# Substitutions in a minibinder against an Alicyclobacillus NUDIX hydrolase

Target, a NUDIX hydrolase from Alicyclobacillus: MGRSSFWQRAVVQTYAHMPRWLTSPVVRMVKRQYPIGVAVVVFDDANRLLVLRHTYGDPPWRLPGGLMERGESVYETAAREVREEACCEVRPEWIVEAEPAVYTFDVVLLATSIAQLPFTASAEIAERRWMQVEEFYQLNDDQRPYVERAHWLRQRLGC

Starting minibinder, 75 residues: MTEKEKQTKKFREELEIQADEIIKLLKKGEIDLSQALVLLDVYAAMLQKMFPDGDLKEQKKIHEELKEKIKKAAQ

Backbone model:
């Protein structure tokens, strides 16, 4: 059962009001306590992207992230997950994308690295890497568009 | 009025409508504060895509203002 992004087809590019057919499903998903997944696009001051290599699986490089816990905002989730997985403190900036996925409602956040602690591998995370913009082709196809949009957004937010 | 100003104004108007609806759900006990903030964040992202030529820094400021409005309504 393949699934196109519901939100990709729903986006209206005119000055129209936000339609109820778009907002009602979001409300229902949130009220059902559908798991909310948070992925974090973290840039440092040299425009490098934080990526992690998992001890399990293929392909090798993914964004940090995890599920939102009860009582957290998505920003708190982003900061916690990056700290736990990547040993990095971040300032969350803005939402890049929000959409339903197979088992979660996914939110992608842009964040800025503010400090790095010594990296400690875990059972799931083998390696931390700061990827150059020229290397983004190495990201998997699922996450690359989010990184590119986040990069674009960050440039417009920057002074 | 410039296109940037027009789109920023529309962004504010639409997000304010959504924040007020979120507050109604929150006060009815249909959602909690964490859920309310996720809804606002989602709507802000959707509206930024609808109004891509707006003043992004001002849109971010509007978003933060409305998050505070929701937090106060929860108190």
């Amino acid at each position: 059962m393949g699934r196109s992004s519901f939100w990709q087809r729903a986006v209206v590019q005119t000055y129209a009001h936000m339609p109820r057919w778009l907002t009602s499903p979001v409300v229902r998903m949130v009220k059902r306590q559908y798991p909310i997944g948070v992925a974090v696009v973290v840039f440092d001051d040299a425009n490098r992207l934080l990526v992690l290599r998992h001890t399990y699986g293929d392909p090798p490089w993914r964004l940090p992230g995890g599920l939102m816990e009860r009582g957290e905002s998505v920003y708190e989730t982003a900061a916690r997950e990056v700290r736990e997985e990547a040993c990095c403190e971040v300032r969350p900036e803005w939402i890049v994308e929000a959409e339903p996925a197979v088992y979660t409602f996914d939110v992608v956040l842009l964040a800025t690295s503010i400090a790095q602690l010594p990296f400690t591998a875990s059972a799931e995370i083998a390696e931390r890497r700061w990827m150059q913009v020229e290397e983004f082709y190495q990201l998997n196809d699922d996450q690359r568009p989010y990184v590119e949009r986040a990069h674009w957004l960050r440039q417009r937010l920057g002074c | 009025m410039t296109e940037k100003e027009k789109q920023t104004k529309k962004f504010r108007e639409e997000l304010e409508i959504q924040a007020d609806e979120i507050i109604k759900l929150l006060k009815k006990g249909e959602i909690d504060l964490s859920q309310a903030l996720v809804l606002l964040d989602v709507y802000a992202a959707m509206l930024q895509k609808m109004f891509p030529d707006g003043d992004l820094k001002e849109q971010k400021k509007i978003h933060e203002e409305l998050k505070e409005k929701i937090k106060k309504a929860a108190q």

The site centres on a target strand running from Glu93 to Ala98, flanked by helices and loops. The binder's second helix lies across this strand, its third reaches the target helix carrying Arg156 and Leu157, and its first helix and the following loop meet the target between His17 and Lys31.

All structures and binding changes here are computed, and none is measured experimentally. Each candidate is compared with the parent sequence, the best design up to that point. Residues belong to the binder unless assigned to the target.

## Leucine in place of Glu14, isoleucine in place of Ala45

Predicted affinity is lower. In the parent sequence, Glu14 hydrogen-bonds to target His17 and Ala45 rests against target Ile95. The candidate cannot be placed reliably, and either the loss of a polar group or crowding by the branched isoleucine could be responsible.

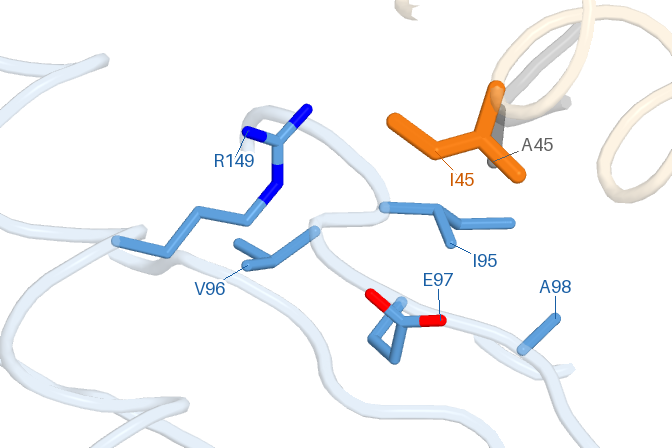
Isoleucine (orange) in place of Ala45 (gray), with target Ile95, Glu97 and Ala98 (blue). Here and below, any dashes link polar atoms that lie close in one sampled model; the text follows the consensus of the predictions, so the two can differ.

## Alanine in place of Glu30, lysine in place of Asp41

This candidate is predicted to bind more weakly, and its position on the target is uncertain. Alanine cannot keep the salt bridge from loop residue Glu30 to target Lys31, while lysine reverses a charge beside target Tyr75 and Ile95. The two effects cannot be separated here.

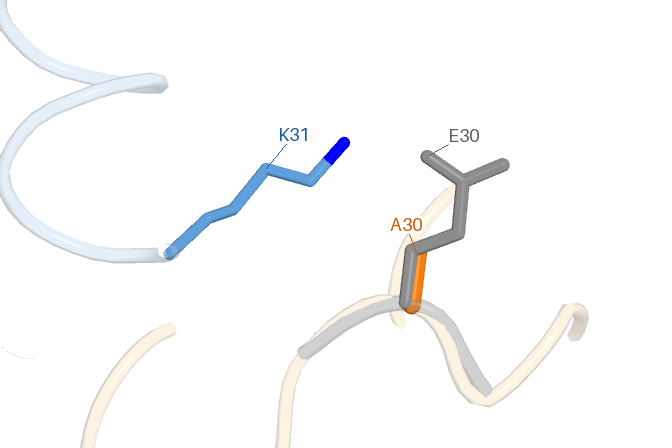
Alanine in place of Glu30, overlaid on the parent pose beside target Lys31.

## Threonine in place of Leu25

The substitution is predicted to impair binding. Leu25, in the first helix, lies against target Val27. The shorter, more polar threonine may weaken that contact or the binder's own packing, though no dependable complex emerges to show which.

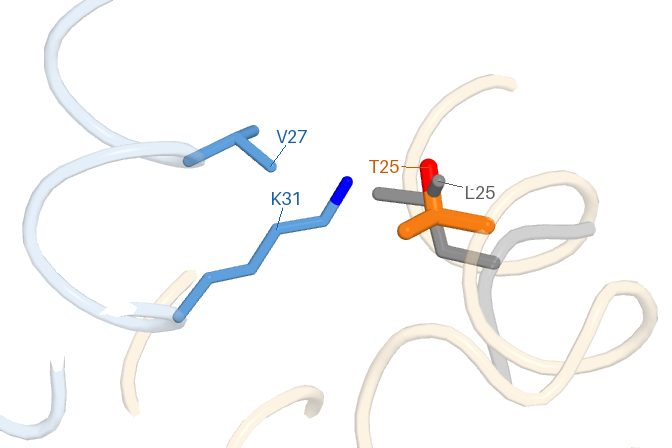
Threonine in place of Leu25, near target Val27 and Lys31.

## Glutamate in place of Lys6

Predicted affinity is essentially unchanged, and the substitution is not kept. Neither side chain makes a lasting target contact from this early part of the first helix, which probably explains why charge reversal is tolerated.

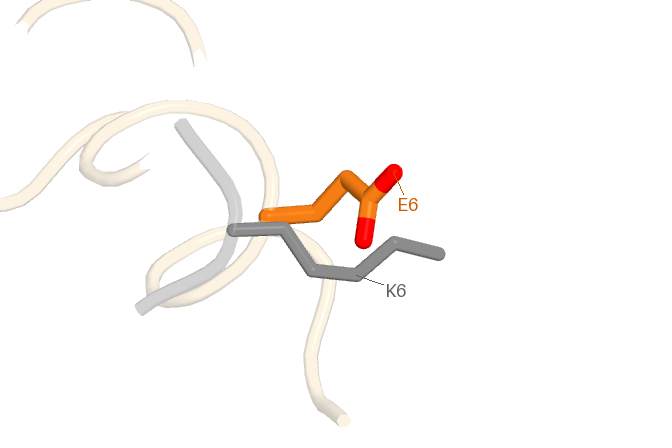
Glutamate in place of Lys6, with no target residue nearby.

## Serine in place of Gln18, tyrosine in place of Lys57

By the model, this candidate is about as likely to bind as the parent sequence, which stays. Serine gives up glancing contacts with target Met18 and Thr23. Lys57 only brushes target Leu157, whereas tyrosine lies against it, bonds to its backbone and reaches target Trp94. Losses elsewhere, at target Ile36 and Arg149, may offset these gains.

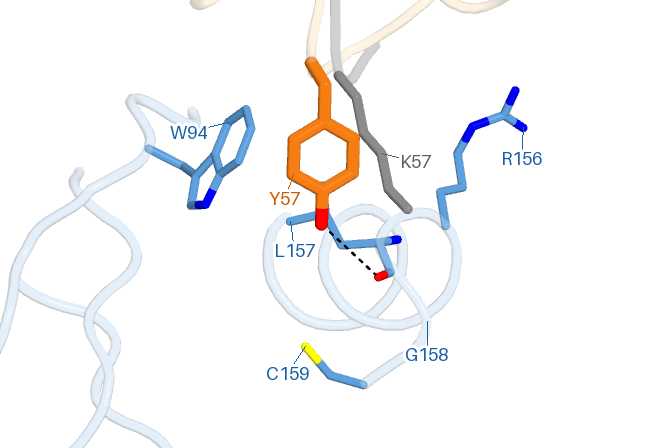
Tyrosine in place of Lys57, near target Trp94 and Leu157.

## Leucine in place of Gln35, asparagine in place of Lys60

Weaker binding is predicted, with no reliable pose. Leucine cannot reproduce the hydrogen bond from Gln35 to the backbone of target Val30. Asparagine lacks the charge and reach with which Lys60 pairs with target Glu93 and covers target Trp94. Either loss could matter.

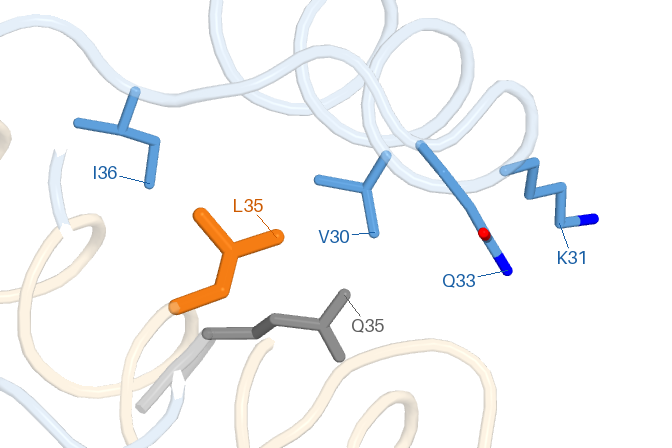
Leucine in place of Gln35, near target Val30 and Lys31.

## Phenylalanine in place of Gln18

The candidate is less likely to bind, by the model. Gln18 only grazes target Met18 and Thr23. A rigid ring may not fit where serine is tolerated, but the complex is too uncertain to confirm this.

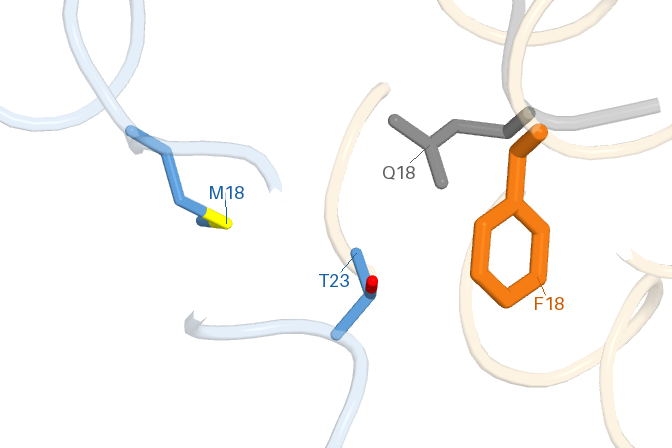
Phenylalanine in place of Gln18, near target Met18 and Thr23.

## Glutamate in place of Ala45

Predicted affinity falls, and no clear binding mode remains. Ala45 faces target Ile95 from the second helix, so glutamate probably pays a penalty for burying its charge against a nonpolar side chain.

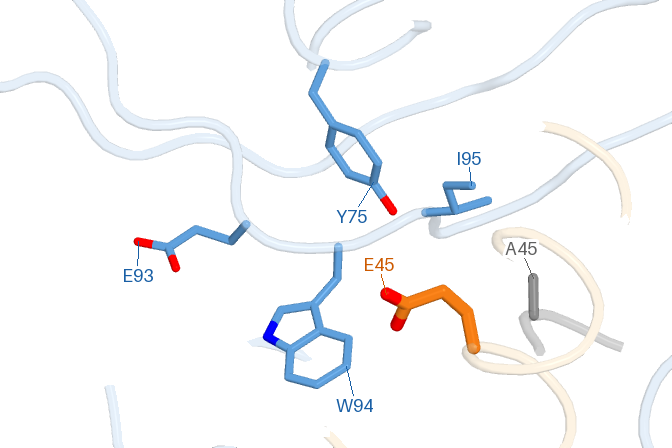
Glutamate in place of Ala45, near target Tyr75, Glu93 and Ile95.

## Valine in place of Ile31, methionine in place of Ala45

This candidate is predicted to bind far more tightly and becomes the parent sequence. Valine keeps the loop's contact with target Lys31. Methionine extends alanine's contact with target Ile95 along the strand to Glu97 and Ala98. Gln48 also gains a hydrogen bond to the backbone of target Ile95, and His63 one to target Trp94. The flexible, nonpolar methionine plausibly fills space over the strand, although neither substitution is tested alone.

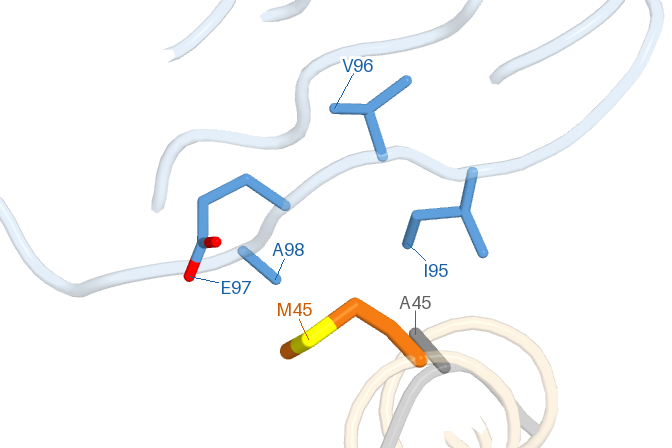
Methionine in place of Ala45, with target Ile95, Glu97 and Ala98.

## Asparagine in place of Gln18, phenylalanine in place of Leu56

Predicted binding hardly changes, and neither substitution is retained. Asparagine exchanges contact with target Met18 for a faint one with target Arg20. Phenylalanine stays against target Trp94 and Arg156, trading target Trp152 for Leu153 and Leu157. Gains elsewhere, including a salt bridge from Glu14 to target Arg20, may be cancelled by lost hydrogen bonds from Asp41, Gln48 and His63.

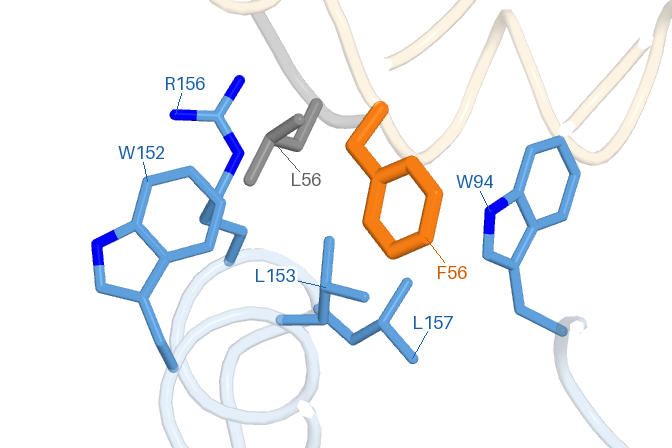
Phenylalanine in place of Leu56, near target Trp94, Leu153 and Arg156.

## Leucine in place of Val38

Predicted affinity is lower. Val38, in the second helix, touches target Ile36 and Met68, while leucine keeps the former and swaps the latter for target Val30 and Val74. Gln48 loses its bond to the target backbone, suggesting that the extra bulk nudges the helix.

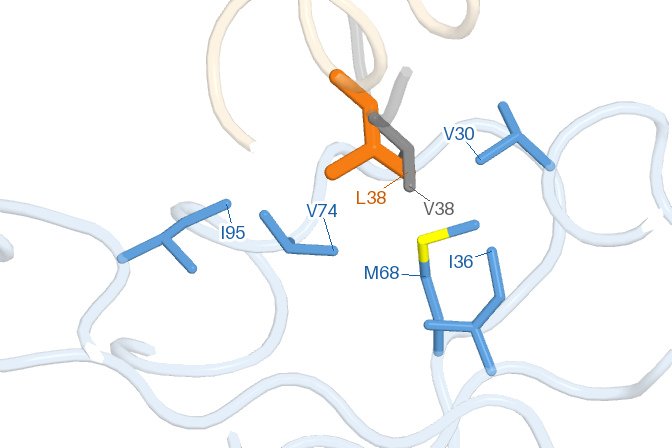
Leucine in place of Val38, near target Val30, Ile36, Met68 and Val74.

## Phenylalanine in place of Ile17, asparagine in place of Gln48

The pair is predicted to impair binding severely, leaving no trustworthy pose. Ile17 has no stable target contact, but Gln48 hydrogen-bonds to target Arg149 and the backbone of target Ile95. Asparagine may be too short to bridge them, though phenylalanine could also contribute.

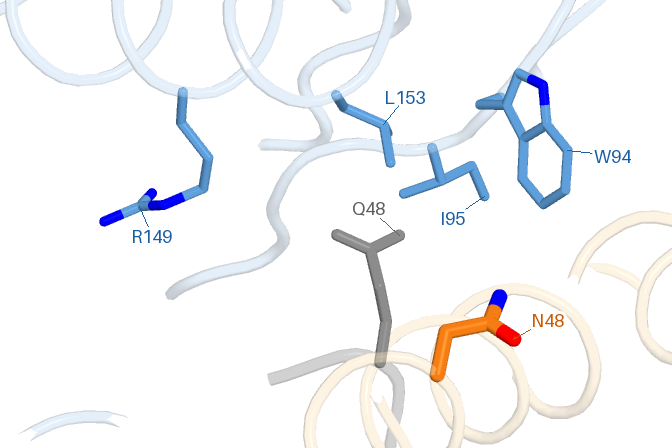
Asparagine in place of Gln48, near target Trp94, Ile95 and Arg149.

## Lysine in place of Ile17

Predicted affinity is higher, and the lysine is carried forward. Unlike isoleucine, it reaches from the first helix to hydrogen-bond with target His17. A long polar side chain seems to suit this edge of the interface.

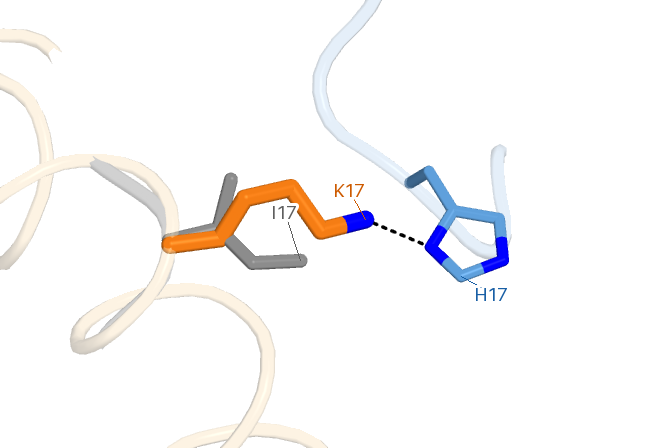
Lysine in place of Ile17, beside target His17.

## Arginine in place of Lys57

This candidate is predicted to bind more weakly. Arginine keeps lysine's contact with target Leu157 and adds a bond to its backbone, while His63 loses its packing against target Trp94. These contacts do not clearly explain the decline.

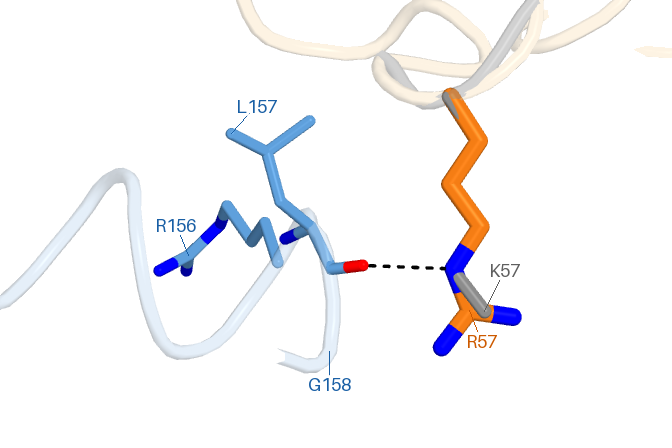
Arginine in place of Lys57, near target Arg156, Leu157 and Gly158.

## Lysine in place of Asp41

Binding is far less likely, by the model, and the complex is poorly defined. Asp41 sits against target Tyr75, where a longer, positive side chain may not be accommodated. The substitution is thus unfavorable even with Glu30 intact.

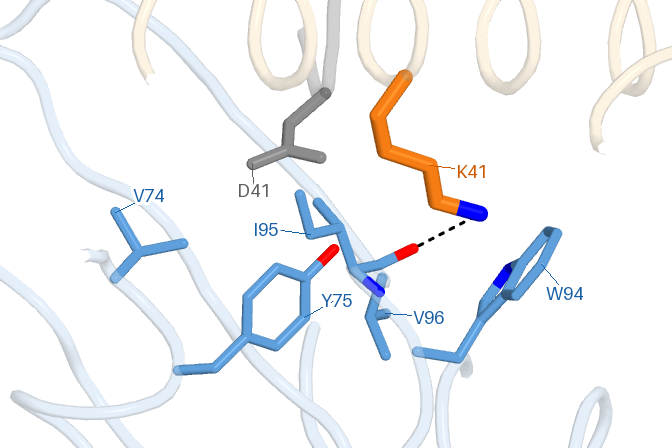
Lysine in place of Asp41, near target Tyr75 and Ile95.

## Methionine in place of Lys49, leucine in place of Phe51

Predicted affinity drops sharply, with no dependable placement. Methionine cannot form the salt bridge that Lys49 makes with target Glu97. Phe51 has no consistent target contact but may support the binder's loop, so either substitution could be at fault.

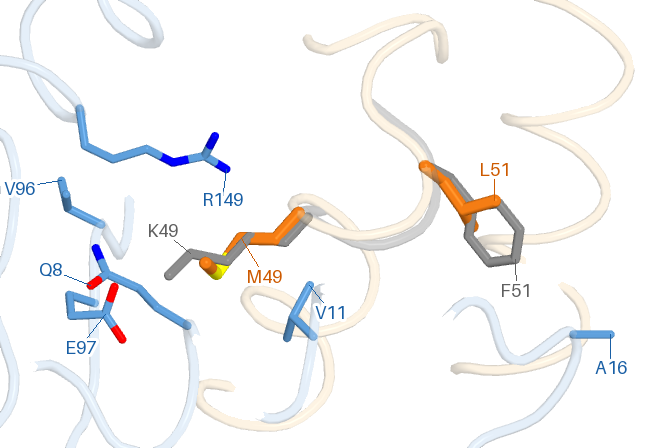
Methionine in place of Lys49 and leucine in place of Phe51, overlaid on the parent pose near target Val11, Glu97 and Arg149.

## Aspartate in place of Val31

The substitution is predicted to improve binding and joins the parent sequence. Aspartate gives up valine's contact with target Lys31, and the binder shifts. Leu25, Glu30 and Gln35 lose interactions with target Val27, Lys31 and Val30, respectively, while Gln59 meets target Trp94. Better seating on the strand is possible, but the contacts alone do not account for the gain.

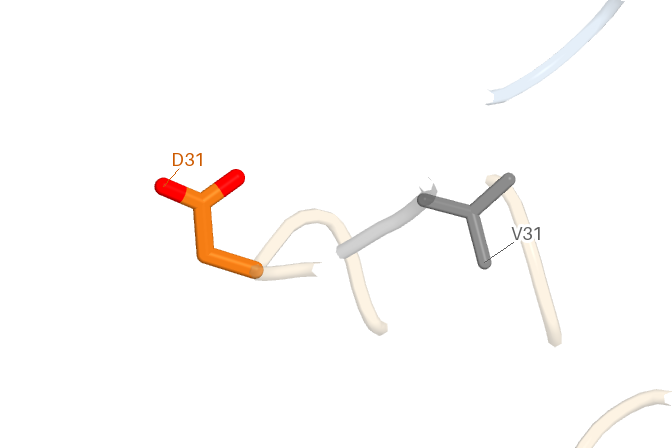
Aspartate in place of Val31, with the earlier binder overlaid on the new pose and no target residue nearby.

## Histidine in place of Met45

Weaker binding is predicted, so methionine stays. Histidine still covers target Ile95, Glu97 and Ala98, and adds a hydrogen bond to the glutamate. However, Gln48 loses its backbone bond to target Ile95 and its contact with target Leu153, perhaps because the rigid ring changes how the helix sits.

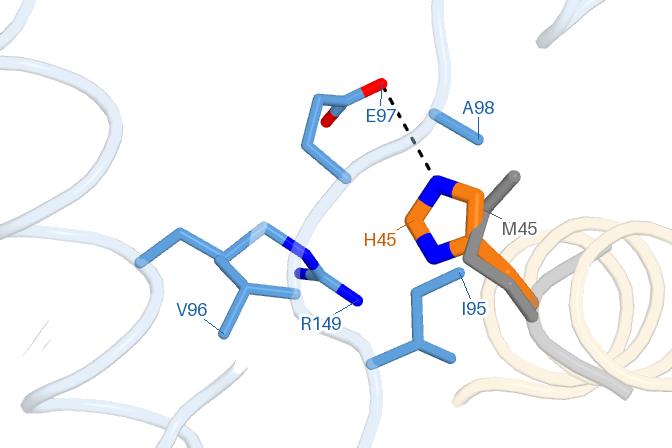
Histidine in place of Met45, with target Ile95, Glu97 and Ala98.

## The final design and what the target favors

The best design carries lysine in place of Ile17, aspartate in place of Ile31 and methionine in place of Ala45. Its predicted affinity is far higher than that of the starting design, and its interface is modelled with confidence.

Final sequence: MTEKEKQTKKFREELEKQADEIIKLLKKGEDDLSQALVLLDVYAMMLQKMFPDGDLKEQKKIHEELKEKIKKAAQ

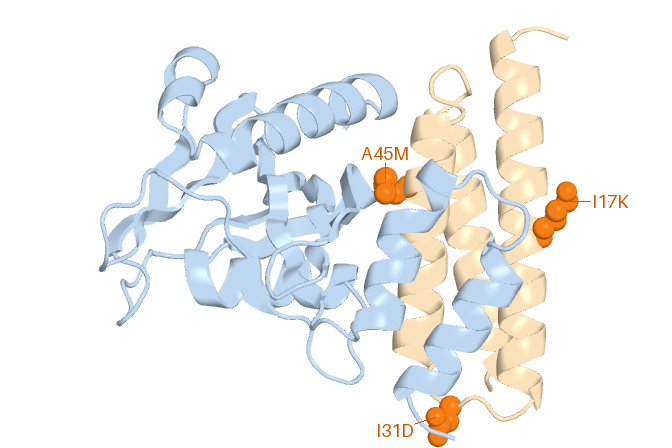
The final complex, with the target pale blue, the binder pale orange and the substituted side chains as orange spheres.

The predictions favor a nonpolar face on the second helix: compact Val38 against target Ile36 and Met68, Val42 against target Ala98 and Phe105, and flexible Met45 along the strand. Long polar side chains border it, with Gln48 bonding to target Ile95 and Arg149, and Lys49 and Lys60 pairing with target Glu97 and Glu93. From the third helix, Leu56, Gln59, Lys60 and His63 surround target Trp94. At the periphery, Lys17 and Asp31 are preferred to the nonpolar residues they replace, although neither holds a steady contact in the final complex.

The predictions disfavor leucine at position 38, lysine at 41, glutamate or histidine at 45, phenylalanine at 18, threonine at 25 and arginine at 57. Changes at Gln48, Lys49 and Lys60 also look risky, although each is tested only in a pair. An added hydrogen bond does not by itself raise predicted affinity, particularly when existing contacts with the target strand are lost.